User: The target is dihydrofolate reductase from Bacteroidales: MKISIIVAMAENGAIGFRNQLLYHIPEDLKRFKALTIGHTVVMGRNTYLSLPNGALPQRRNIVLSRTIKNITGCDVYVSLEEALHSCSEGEEVFIIGGEKVYRQAIPMVQRIYLTLIKRAPLQADAFFPKISIQQWDMSIKEERDGYSFIQYDRK

The starting minibinder is: EEEDEEEISEEALAILARIFRIARKRVPNFSERDSDRFFSLIASAIRKGATEEELFKLAEAFIKSLQ

Predicted complex (target, then binder):
């Protein structure tokens, strides 16, 4: 089983601006879909609630929640560990947010798909952990106007 | 007697999700902690029979408290 993160963040690591910034990046939505179709996605309850149409089609949706027990189109687990235990040895699992889930997943992740947004403000109260070049190799970087797509692979 | 293990109904989830999306557009840096507090507020009101209008008023008050 391969565990990957997909995350959009500002240059200072802020992830609290995701909704506003991602609204302006249609290419990021296309990339997200292309990477995750046919795979498993894992998200926290609040990330699920932000999805415009509920469960993402054509992929297994796992939602982590202690308060919602059943969600149409999703499998629900109380913890990341239980969710991952339900996954097959040969599959790729994508962590798609939010902050708590990213922090829990980082120690076990082999790849980070990053959208780095250059026009980040300001104030934020949620941050992605520092990506250290001692632990991570930048294998892909694609520059755009105002953002970059970056792929990190764990050394 | 004892309450069935009450799930948020599909209709209630849809309302909650819509309110959530509106709030996140209004507050660009809506944190996970704020999201948890917001969920608890709205879910509790739904269980108590709040109307959609009352839910939007609660949401507006919550958003204002973050600003």
């Amino acid at each position: 089983m391969k565990i990957s993160i997909i995350v959009a963040m500002a240059e200072n690591g802020a992830i609290g601006f995701r909704n506003q910034l991602l609204y302006h990046i249609p290419e990021d939505l296309k990339r997200f879909k292309a990477l995750t179709i046919g795979h498993t996605v894992v998200m926290g309850r609040n990330t699920y609630l932000s999805l415009p149409n509920g469960a993402l089609p054509q992929r297994r949706n796992i939602v982590l929640s202690r308060t919602i027990k059943n969600i149409t189109g999703c499998d629900v687990y109380v913890s990341l560990e239980e969710a991952l235990h339900s996954c097959s040895e040969g599959e790729e699992v994508f962590i798609i947010g939010g902050e708590k889930v990213y922090r829990q997943a980082i120690p076990m992740v082999q790849r980070i798909y990053l959208t780095l947004i250059k026009r980040a403000p300001l104030q934020a109260d949620a941050f992605f952990p520092k990506i250290s070049i001692q632990q991570w190799d930048m294998s892909i970087k694609e520059e755009r106007d105002g953002y970059s797509f970056i792929q990190y692979d764990r050394k | 007697e004892e309450e069935d293990e009450e799930e948020i109904s599909e209709e209630a989830l849809a309302i909650l999700a819509r309110i959530f999306r509106i709030a996140r557009k209004r507050v660009p840096n809506f944190s996970e902690r704020d999201s948890d507090r917001f969920f608890s507020l709205i879910a509790s009101a739904i269980r108590k029979g709040a109307t959609e209008e009352e839910l939007f008023k609660l949401a507006e008050a919550f958003i204002k408290s973050l600003q």

How does it sit?

Reply: All structures and binding effects here are computational predictions, with no experimental measurements behind them. On the binder's first helix, L13 rests against target I68, L16 and F20 against L49, and R24 against S50. On its second helix, F39 lies against target R45, L49 and I68, while D36 forms salt bridges with R45 and K100 and hydrogen-bonds to N46.

User: Is the binder variant with E10N, P28T, N29T and D36Y going to bind the target worse?

Reply: Yes, far worse in the prediction, with no reliable placement. Binder E10 originally hydrogen-bonds to target T72, and D36 pairs with positive side chains. Tyrosine cannot make those salt bridges, but any of the mutations could contribute.

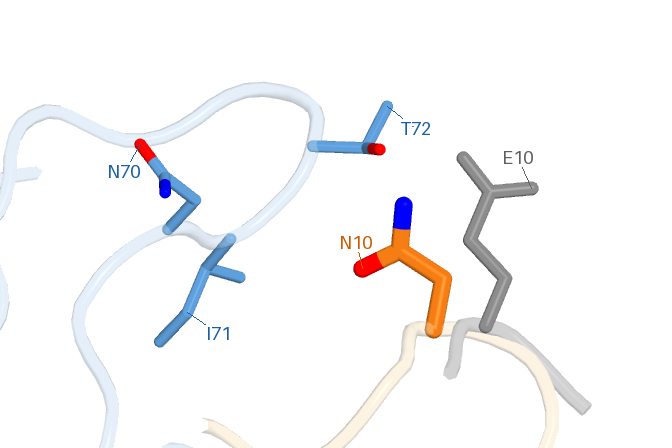
E10N near target N70, I71 and T72, overlaid on the earlier pose, with the old side chain gray, the new orange and target residues blue. These views use one predicted model apiece and draw its polar contacts as dashes; the text follows the consensus of the predictions, so the two can differ.

User: Before I put L13N, R21Y and F39M on the order sheet, tell me: do they hurt binding?

Reply: Yes, predicted binding suffers badly, and the pose is uncertain. Binder L13 and F39 normally cover target I68, and R21 hydrogen-bonds to the backbone of L51 and P52. Polar asparagine and flexible methionine may cover that greasy patch poorly.

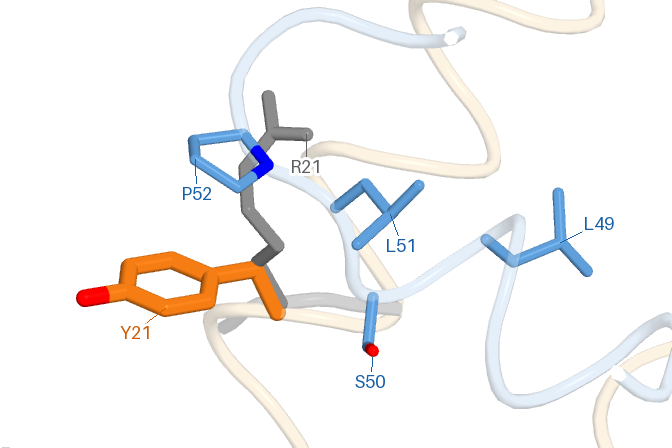
R21Y overlaid on the earlier pose, near target L49, S50, L51 and P52.

User: Tell me plainly whether I22L with S44R helps or harms binding.

Reply: Neither, really, as modelled. Both positions lack steady target contact before and after, so the starting sequence remains the working design.

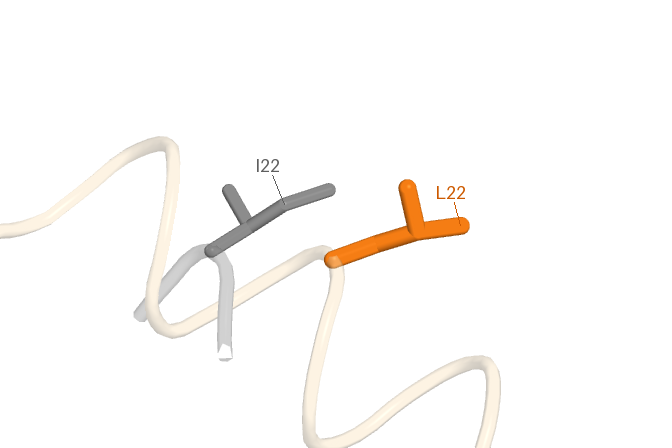
I22L, with no target residue close enough to draw.

User: Will F20Q, R24E, P28A and D36F together bind worse?

Reply: Yes, the prediction is much worse, without a dependable pose. The binder gives up the ring against target L49, the arginine against S50 and the acid between R45 and K100. Their separate costs are unknown.

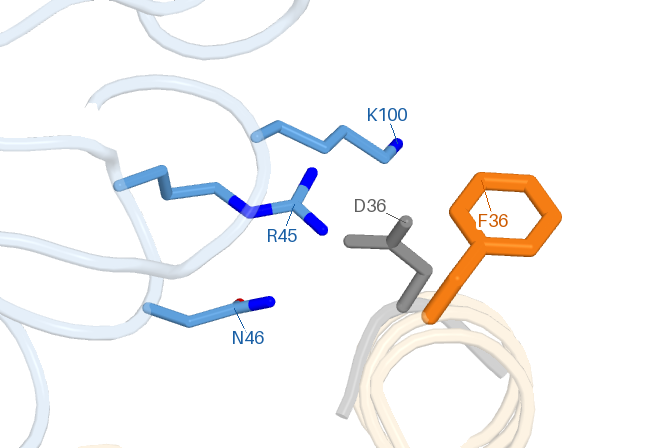
D36F overlaid on the earlier pose, near target R45, N46 and K100.

User: Before I order E7K, F20Y, F30N and E32L, do they hurt?

Reply: Yes, computed binding suffers, and the placement is unclear. Of these binder residues, only F20 has a firm contact, with target L49; E32 just grazes N46 and G98. The contacts do not identify a cause.

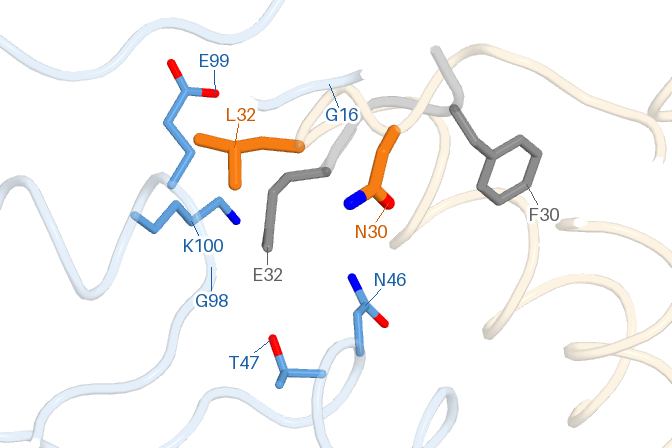
E32L and F30N overlaid on the earlier pose, near target G16, N46, T47 and G98 to K100.

User: Plainly, does combining E7D, F20L, E32R and F39E help or harm?

Reply: It harms predicted binding greatly, leaving no trustworthy pose. Binder F39E puts a charge where a ring meets target L49 and I68, and E32R brings a positive charge near K100. Either could be costly. The working design is still the original.

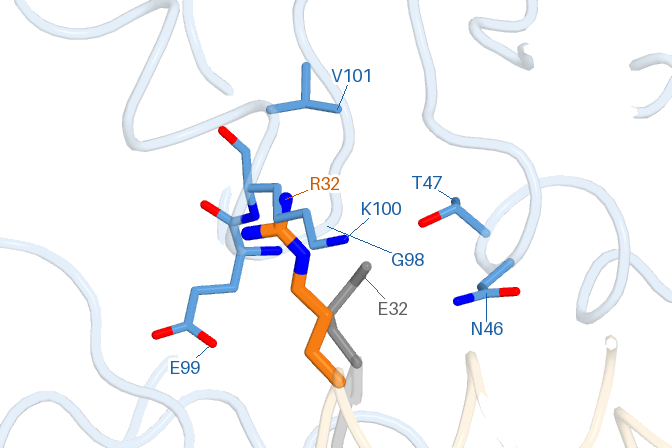
E32R overlaid on the earlier pose, near target N46, T47 and G98 to V101.

User: Is the E1D, R24Y variant going to bind worse?

Reply: No, better, by prediction. Binder R24 lies against target S50, whereas Y24 covers both S50 and L49, plausibly because its flat ring offers a broader nonpolar face. D1 only brushes target R66. Both mutations enter the working design.

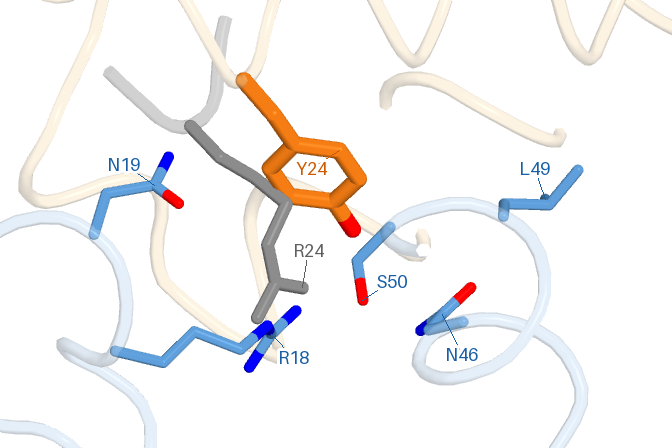
R24Y near target R18, N19, N46, L49 and S50.

User: Before E10K, L16M and F30H go on the order sheet, do they hurt binding?

Reply: Yes, severely in the model, which finds no convincing pose. The mutations reverse the charge of the binder's partner for target T72 and alter its L16 contact with L49. F30 has no steady target contact, though it might support the fold.

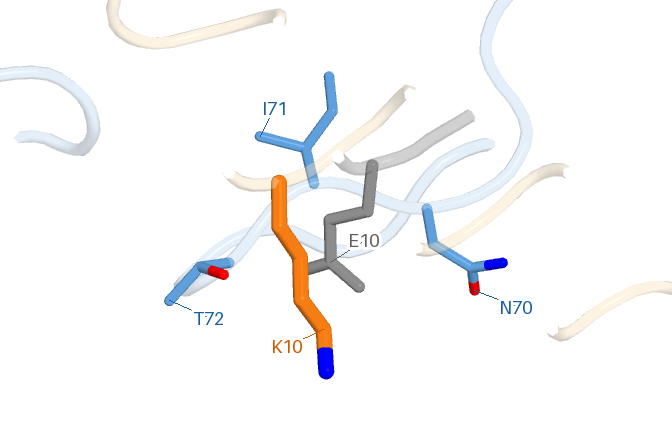
E10K near target N70, I71 and T72.

User: Tell me whether E5D, I8V and N29F help or harm.

Reply: They help, computationally, and are carried forward. Binder N29 hardly reaches target Q20, but F29 settles against G16, P121 and A124, probably burying more nonpolar surface. D5 retains the salt bridge to target R66, and V8 the backbone hydrogen bond to T67.

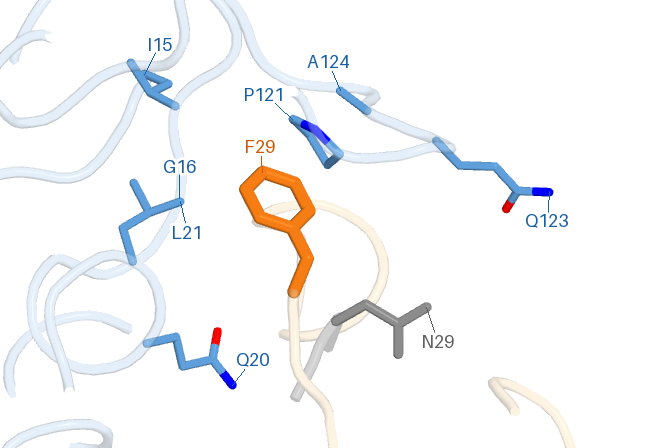
N29F near target I15, G16, Q20, L21, P121, Q123 and A124.

User: Does A17V bind worse?

Reply: No, it is expected to bind about equally. In the first helix, alanine skims target L49, and valine skims both Y48 and L49. Meanwhile, binder Y24 loses a backbone hydrogen bond to target Q20, and F29 leaves P121. The mutation is not kept.

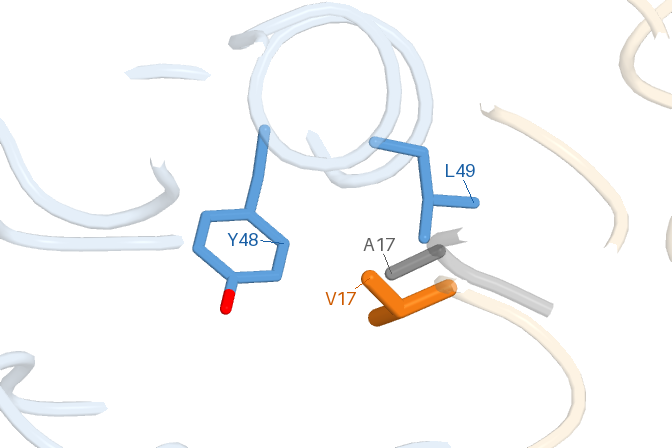
A17V near target Y48 and L49.

User: Before I order S9D, A17V, F20H and S44R together, do they hurt?

Reply: No, they actually help predicted binding and join the working design. Binder H20 lies against target L49 as phenylalanine does, V17 makes only glancing contact, and D9 and R44 make none steadily. Binder D36 regains its salt bridge to target K100, but no single mutation can be credited.

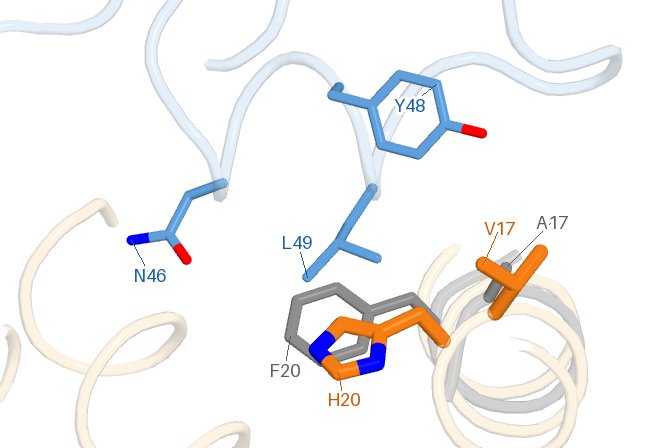
F20H and A17V near target N46, Y48 and L49.

User: Plainly, do R18K, H20Y, D36S and K57A help or harm?

Reply: They help in the prediction, and all are kept. Binder Y20 stays against target L49, while K18 and A57 lack steady contact. S36 preserves the hydrogen bond to target N46 but gives up the salt bridges to R45 and K100. Binder E2 now pairs with R45 and hydrogen-bonds to the T67 backbone, perhaps compensating. An acid at 36 is therefore dispensable here.

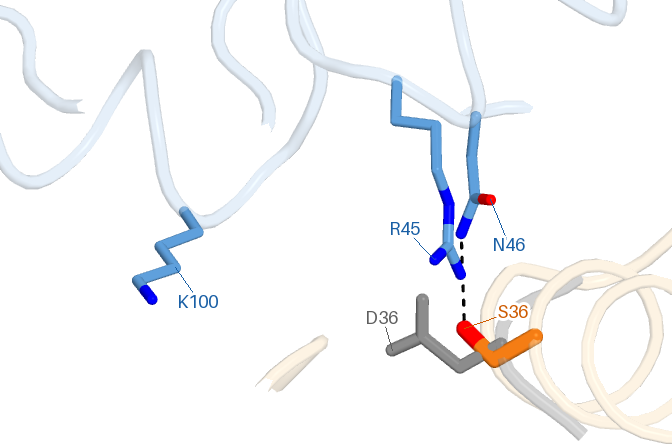
D36S near target R45, N46 and K100.

User: Is the E2A, E6M, P28V, S36N variant going to bind worse?

Reply: Yes, worse as modelled. Binder E2 bridges to target R45 and hydrogen-bonds along S65, R66 and T67, whereas alanine merely brushes R45. Binder D5 also loses R45. These losses probably outweigh the new hydrogen bond from N36 to R45. Positions 6 and 28 remain peripheral.

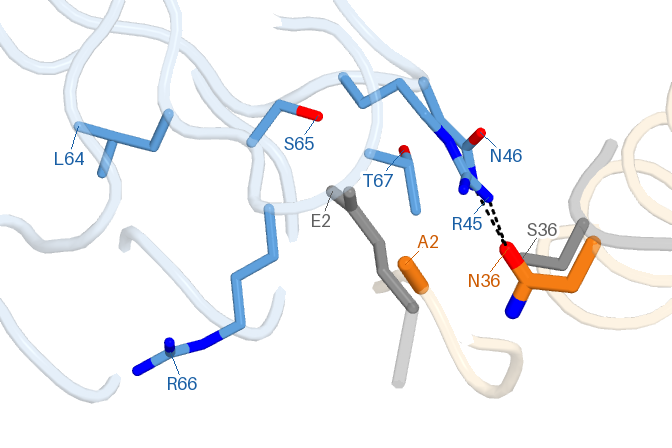
E2A and S36N near target R45, N46 and L64 to T67.

User: Before I put A61E on the sheet, does it hurt?

Reply: No, it actually improves computed binding and is adopted. Position 61, in the third helix, has no steady target contact either way. Elsewhere, binder Y24 and the F30 backbone engage target Q20, and F29 returns to P121. The effect seems indirect, and the contacts do not reveal its cause.

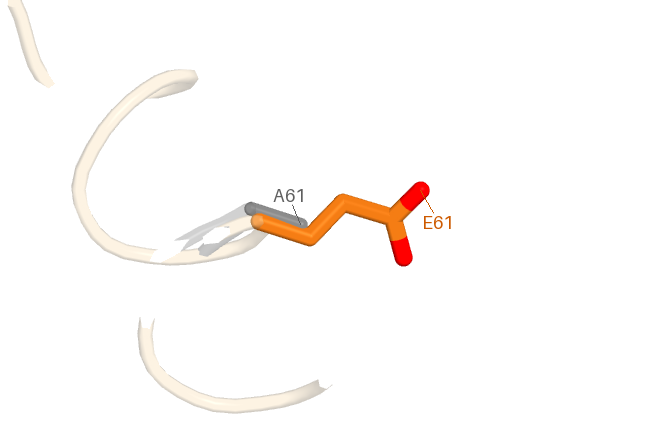
A61E, with no target residue close enough to draw.

User: Tell me plainly whether D1K, E2R, L13M and Y24Q help or harm.

Reply: They harm predicted binding heavily. Reversing the charges at binder positions 1 and 2 removes salt bridges to target K100 and R45. Q24 only grazes the surface, where tyrosine sits against target Q20 and S50. M13 adds target Y48 and L49 to leucine's contacts, without rescuing the variant.

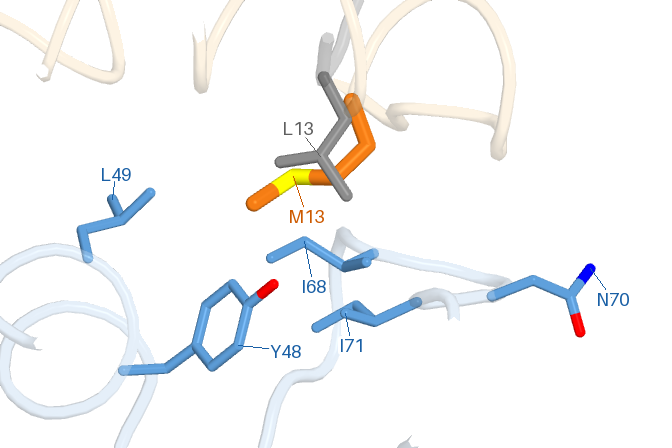
L13M near target Y48, L49, I68, N70 and I71.

User: Will E6V with Y20H bind worse?

Reply: Yes, far worse, according to the model. Binder position 6 still skims target T67, and H20 still meets L49. Farther away, binder Y24 and F30 lose target Q20, and F29 loses P121.

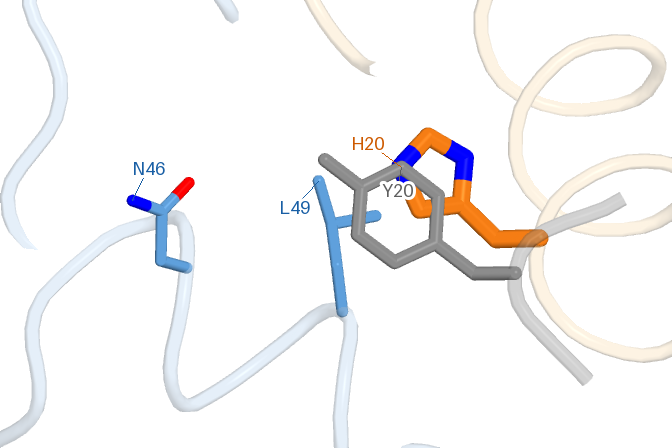
Y20H near target N46 and L49.

User: Before I order Y20H alone, does it hurt?

Reply: Yes, predicted binding suffers greatly. The contact with target L49 persists, but binder E2 loses its salt bridge to R45, and F29 loses F17 and Q20. The larger tyrosine may seat the helix so that both flanking loops engage. This preference seems to depend on context, since H20 appears in an earlier improvement and Y20 in an earlier setback.

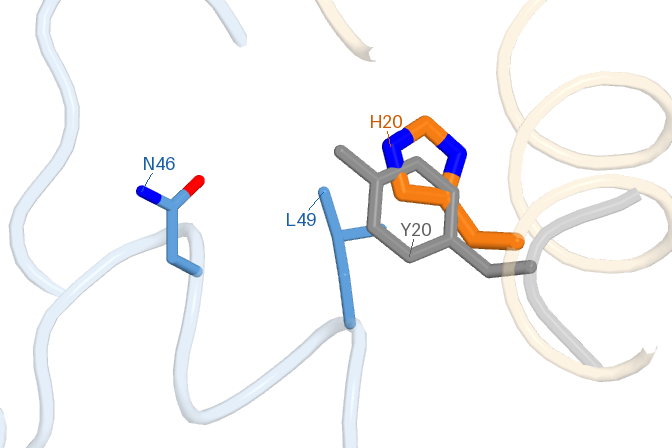
Y20H alone, near target N46 and L49.

User: Do D5Y, Y24Q, E32M and S36T help or harm?

Reply: They do great harm in the prediction, and the pose becomes uncertain. In the working design, binder D5 pairs with target R45, Y24 covers Q20 and S50, and E32 and S36 hydrogen-bond to N46. Removing both acids and the ring may cost too much at once.

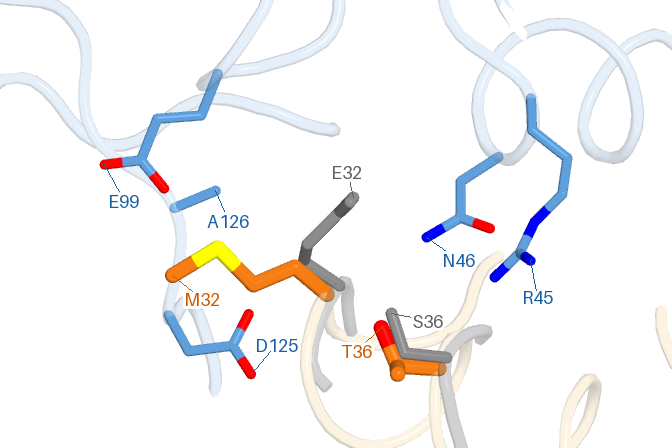
E32M and S36T overlaid on the earlier pose, near target R45, N46, E99, D125 and A126.

User: Which design comes out best?

Reply: The working design as it stands after A61E, with a confidently modelled interface and far better predicted binding than the start: DEEDDEEVDEEALAILVKIYRIAYKRVPFFSERDSSRFFSLIARAIRKGATEEELFALAEEFIKSLQ

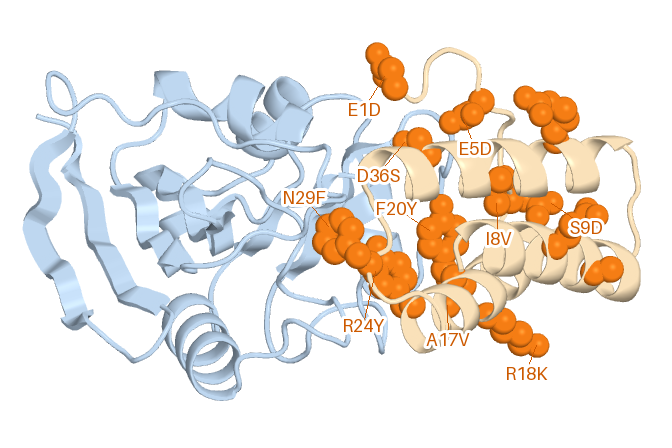
The final complex, with the target pale blue, the binder pale orange and side chains that differ from the start as orange spheres.

User: What does this target want from a binder?

Reply: The predictions favor nonpolar and aromatic cover over target L49 and I68, supplied by binder L13, L16, Y20 and F39. Tyrosine over histidine at 20 is the clearest isolated preference; most others are inferred from grouped mutations. Rings also suit binder position 24, against target Q20 and S50, and position 29, against F17, P121 and A124.

Around this core, the predictions favor acids at binder positions 1, 2 and 5, facing target K100 and R45. Binder E32, S35 and a small, polar S36 hydrogen-bond to target N46, while S31 and R33 hold D125. Glutamate at 61 helps indirectly.

They suggest avoiding positive charges at the binder's N-terminus, polar or charged replacements at 13 and 39, bulky rings at 36, and loss of the tyrosines at 20 and 24.